# Minibinder mutations against a Chloroflexota 3'-5' exonuclease

The target was a 3'-5' exonuclease from a Chloroflexota bacterium, possibly a single domain of the protein.

Target sequence: MDFVAIDVETANSARASICQIGVARYTGGVLTDEWVSYIDPEGEFGVWQVQIHGIQASTVEGSPTYSDVVDELYAFLDDSIVVSHSPFDQQAITKSAVRYGVRPPRAQWVDSIVVAKRTWPEHANRGYKLDQMCDQLDYEFEHHDALEDAKAAGHVAISAVKYSGNSLSKWIGGSWA

Starting binder sequence: SLKEIIRILFAAALAVFRAIYKMDPEDPEAKVLRPILRALLQQLMEARKEAGEDGGEDEELLETLNQ

All structures and binding changes described here were computed predictions, not experimental observations.

## D58T

The first candidate mutated D58, in the binder's third helix, which hydrogen-bonded to the target's W48. D58T seemed to diminish predicted affinity, and the starting design remained the parent sequence. Threonine only grazed W48, and binder F10 lost contact with target Q51, although binder Y21 gained a hydrogen bond to the target's T10 backbone. Aspartate's carboxylate was probably the better partner for the tryptophan.

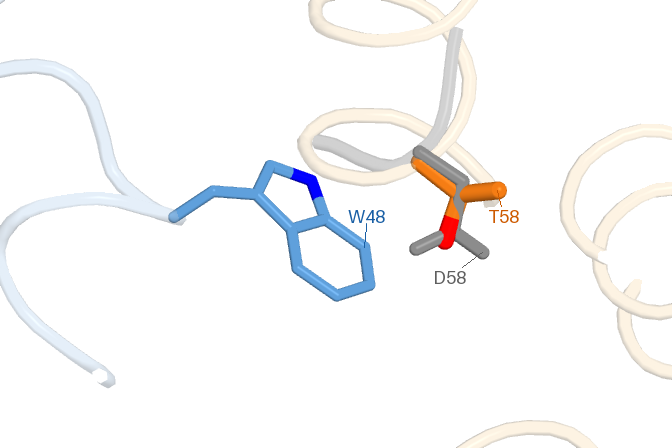
D58T beside target W48, with the old binder laid onto the new pose, the old side chain gray, the new one orange and the target blue. Here and below, any dashes link polar atoms that lie close in one sampled model; the description keeps to bonds found in a majority of the models.

## D24W

D24, in the loop after the binder's first helix, only brushed the target's P87. Put simply, D24W made the binder stick far less tightly in the model, and it was dropped. No reliable pose emerged, so contacts could not explain the loss. Tryptophan may have been too bulky or unsuited to the loop's shape.

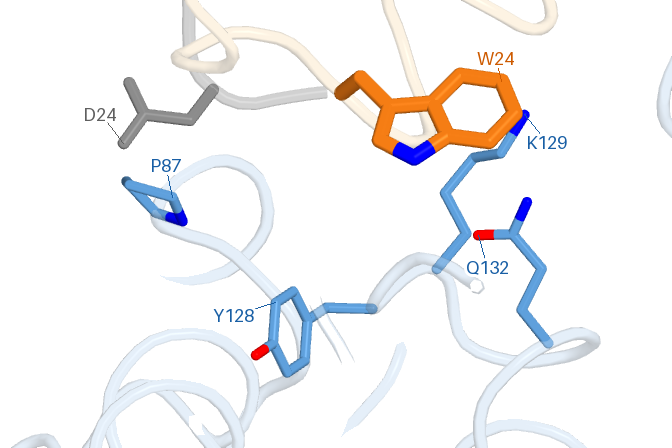
D24W laid onto the earlier design's pose, with target P87, Y128, K129 and Q132.

## E60D

E60, in the binder's third helix, made marginal contact with the target's S13. The likely effect of E60D was that predicted binding became neither stronger nor weaker, so the parent sequence stayed. The shorter aspartate had no consistent target contact, suggesting that the glutamate had contributed little.

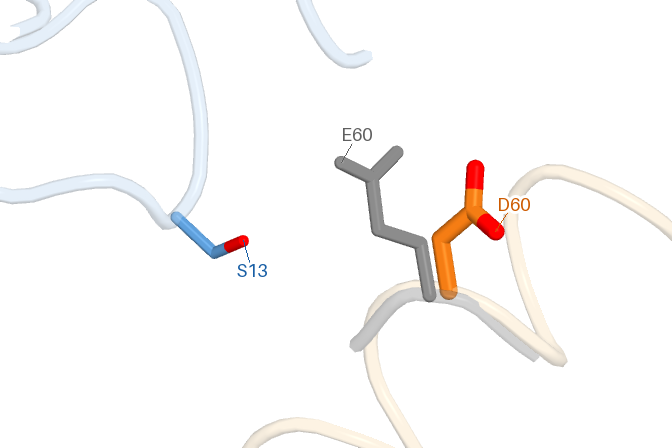
E60D near target S13.

## F17M and R18E

This candidate changed neighbors in the binder's first helix. F17 packed against target W48 and I52, while R18 rested on I52 and hydrogen-bonded to the target's Q51 backbone. Together, F17M and R18E seemed to lower predicted affinity, and neither was kept.

Both new residues preserved the packing contacts, and binder Y21 gained a hydrogen bond to the target's T10 backbone, but the bond to Q51 disappeared. Glutamate cannot donate that bond, and methionine may have fitted less well than a ring. Their effects could not be separated.

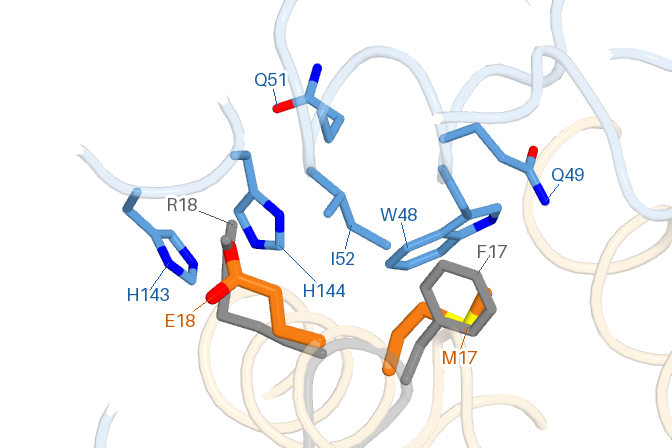
F17M and R18E among target W48, Q49, Q51, I52, H143 and H144.

## E57D

E57, in the binder's third helix, packed on target V47 but lay close to the target's similarly charged E44. In the model, E57D made the binder hold on more tightly, and this candidate became the parent sequence. Aspartate still touched V47 without the close approach to E44. Shortening the side chain probably eased the repulsion.

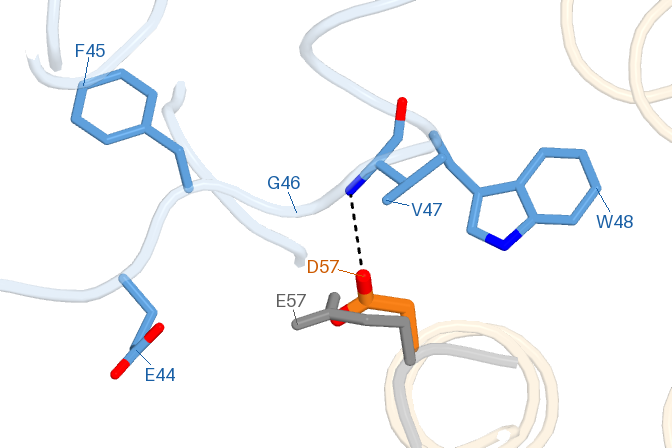
E57D beside target E44, F45, G46, V47 and W48.

## Y21K

Y21, in the binder loop, hydrogen-bonded to target E9 and packed on target I52. The predicted effect of Y21K was much weaker binding, and it was discarded. Lysine formed a salt bridge with E9 and still touched I52, which binder L14 now also reached, but binder R18 lost its bond to the Q51 backbone. A flexible charged chain apparently could not replace a rigid ring with a polar tip.

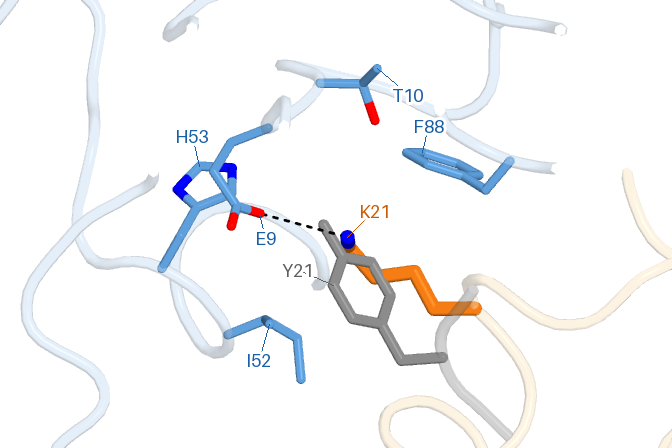
Y21K with target E9, T10, I52, H53 and F88.

## D24P

This candidate returned to the binder's D24 and its faint contact with target P87. D24P seemed to enhance predicted affinity and joined E57D in the parent sequence. Proline packed on target P87 and W176. Binder M23 gained contacts with target I113 and W176, while binder D27 exchanged its salt bridge to target K117 for packing on W176. Proline restricts the backbone, and it may have held the loop in a shape that suited this nonpolar patch.

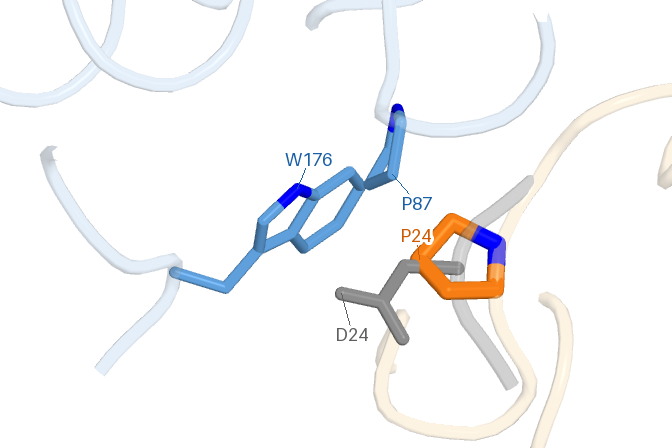
D24P with target P87 and W176.

## Y21L

Here leucine replaced the binder's Y21, the partner of target E9 and I52. Put simply, Y21L left the modelled binder clinging far less tightly, and tyrosine was retained. Leucine packed on I52 but could not hydrogen-bond to E9. Binder L14 gained contact with I52, while binder F10 lost target V47, and binder R18 and A19 lost their bonds to target Q51 and K129, respectively. Hydrophobicity alone seemed insufficient here.

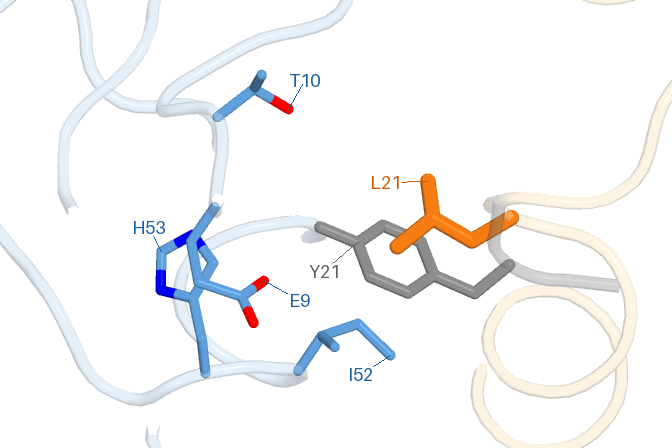
Y21L with target E9, T10, I52 and H53.

## Y21M and D57E

This candidate changed the binder's Y21, which contacted target E9 and I52, and reverted D57, which in the parent sequence hydrogen-bonded to the target's V47 backbone. The likely effect of Y21M with D57E was a large weakening of predicted binding, and both were dropped.

E57 kept the backbone bond and packed on V47. M21 touched I52 but lost E9, and binder R18 shifted its hydrogen bond from the Q51 backbone to that of I52. The result resembled the other tyrosine replacements, but the reversion may also have contributed.

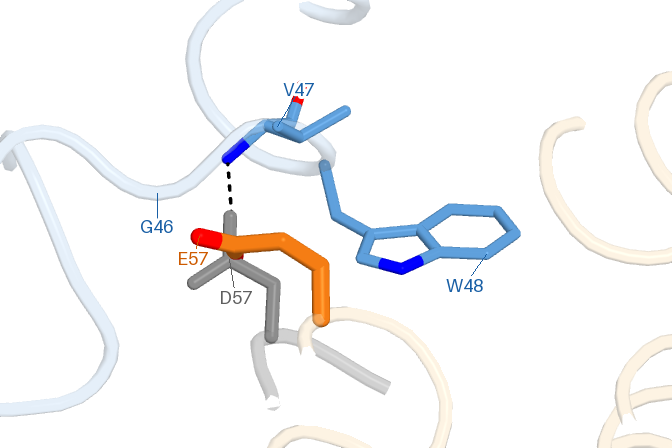
D57E beside target G46, V47 and W48.

## R18F

The binder's R18, which bonded to the target's Q51 backbone and packed on I52, was now mutated alone. R18F seemed to reduce predicted affinity and was not adopted. Phenylalanine packed on target I52 and H143, and binder D27 regained its salt bridge to target K117. However, the Q51 bond vanished, as did the bonds from binder A19 to target K129 and binder D57 to target V47. Extra packing probably could not compensate for removing a hydrogen-bond donor.

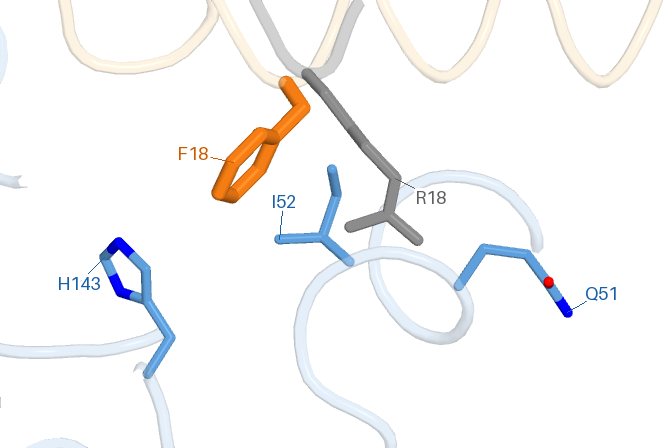
R18F with target Q51, I52 and H143.

## K22R and L61N

K22, in the binder loop, formed salt bridges with target D7 and E9, hydrogen-bonded to the V8 backbone and packed on F88, while its own backbone bonded to target S86. L61, in the binder's third helix, packed on target W48. K22R with L61N made the binder stick far less tightly in the model, so the parent sequence stood.

Arginine kept lysine's contacts and added a salt bridge to target D89. Asparagine still touched W48 and bonded to target Q49. Yet binder Y21 lost its bond to E9, and binder L44 lost contact with W48. The larger cation may have disturbed the loop, or the polar asparagine may have loosened the packing around W48; neither was tested alone.

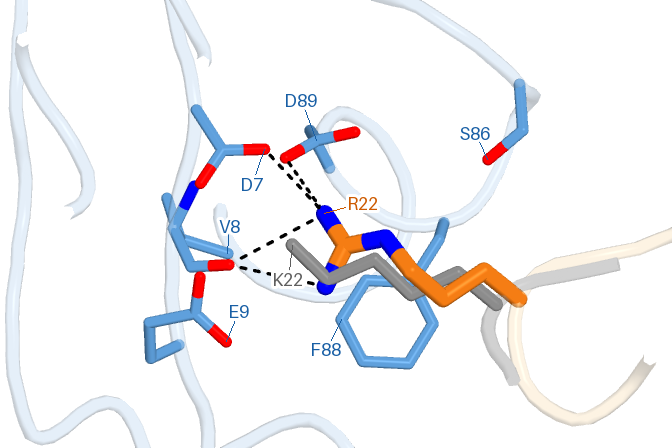
K22R among target D7, V8, E9, S86, F88 and D89.

## K22H

Next, histidine replaced the binder's K22, which reached target D7, V8 and E9. The computed effect of K22H was far weaker binding, and it was rejected. Only the backbone bond to target S86 and the packing on F88 survived at this position. Histidine, shorter and usually neutral, probably lacked both the reach and the charge for this acidic site.

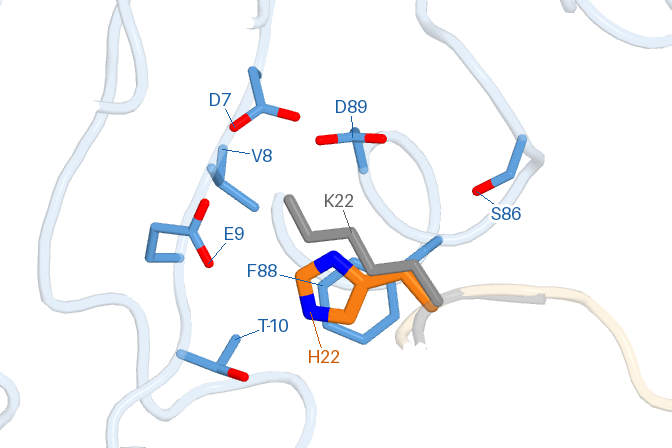
K22H among target D7, V8, E9, T10, S86, F88 and D89.

## K22E

This candidate reversed the charge of the binder's K22, the salt-bridge partner of target D7 and E9. K22E seemed to cut predicted affinity sharply, so lysine stayed. Glutamate kept the contacts with target S86 and F88 but lost the V8 bond and sat near the target's acidic D7, E9 and D89. Repulsion had presumably replaced attraction.

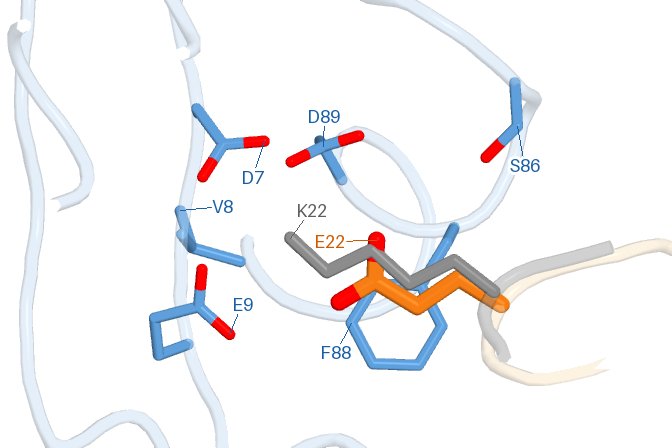
K22E among target D7, V8, E9, S86, F88 and D89.

## P24A

The binder's P24 packed on target P87 and W176. Put simply, P24A gave the binder a far looser predicted grip, and proline was kept. No dependable pose was found, leaving no contacts to interpret. Since small alanine fared poorly, as bulky tryptophan had, proline's ring and backbone constraint probably mattered more than size alone.

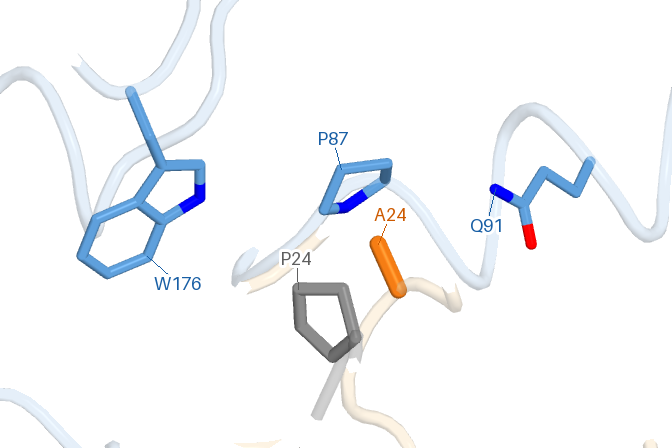
P24A near target P87, Q91 and W176.

## G56K and T64D

Both mutations lay in the binder's third helix, where G56 had no consistent target contact and T64 grazed target S13. The predicted effect of G56K with T64D was stronger binding, and both entered the parent sequence.

K56 formed a salt bridge with target E44, while D64 packed on S13 and formed a salt bridge with target R15. Binder D58 gained packing on target W48, though binder M23 lost target W176. Matching these loop charges probably helped anchor the helix, but neither mutation could be credited individually.

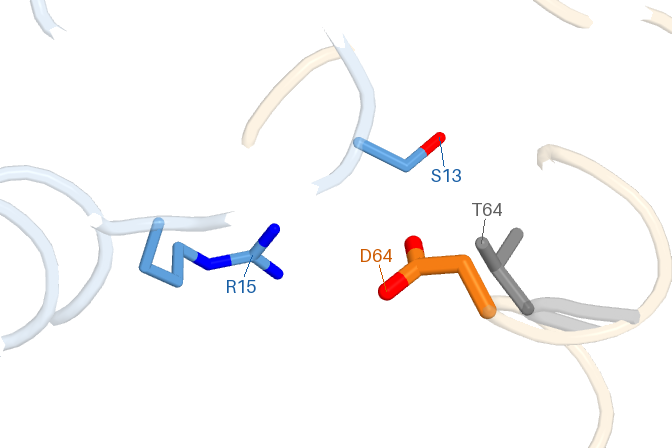
T64D with target S13 and R15.

## D58F

The binder's D58 now both packed on and hydrogen-bonded to target W48. D58F seemed to diminish predicted affinity greatly and was discarded. Phenylalanine kept only the packing. Binder D57 gained a backbone bond to W48 but lost its contact with target G46 and its bond to V47, and the bridge from binder K56 to target E44 broke. As with threonine, removing the carboxylate probably cost a bond that helped position the helix.

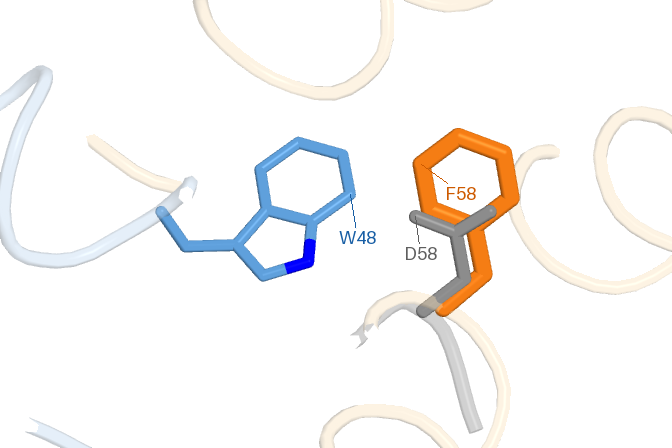
D58F beside target W48.

## The final design and what the target favors

The best design carried D24P, G56K, E57D and T64D. It had a confidently modelled interface and was predicted to bind far better than the starting design.

Final binder sequence: SLKEIIRILFAAALAVFRAIYKMPPEDPEAKVLRPILRALLQQLMEARKEAGEDGKDDEELLEDLNQ

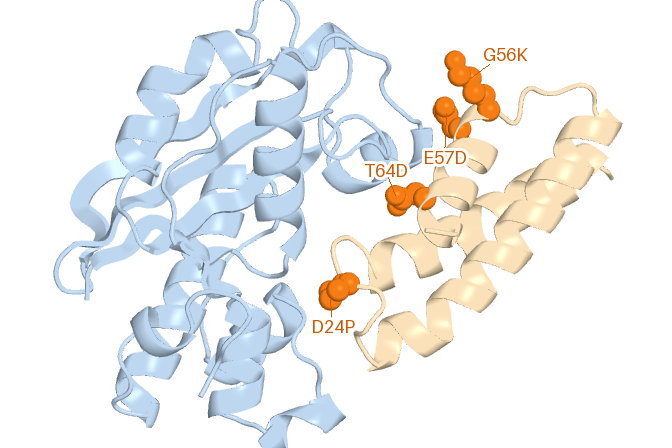
The final complex, with the target pale blue, the binder pale orange and side chains that differ from the start as orange spheres.

The predictions favored a nonpolar surface against the target's V47, W48, Q51 and I52, supplied by binder F10, A13, L14, F17, L41, L44 and L61, although none of these was mutated alone. Polar anchors bordered it: binder R18 donating a hydrogen bond to the Q51 backbone, and binder D58 accepting one from W48. Phenylalanine did not substitute for either.

In the binder loop, the predictions favored tyrosine at 21 to span target E9 and I52, lysine at 22 for the acidic site around target D7 and E9, and proline at 24 against target P87. Replacing any of them brought a large predicted loss, with histidine or an acid at 22 especially ill matched in chemistry.

Along the binder's third helix, the predictions favored a short aspartate at 57, together with the pair of lysine at 56 facing target E44 and aspartate at 64 facing target R15. Position 60 accepted either acid. They argued against placing acids close to target acids, and against giving up established hydrogen bonds for bulk or for a new salt bridge.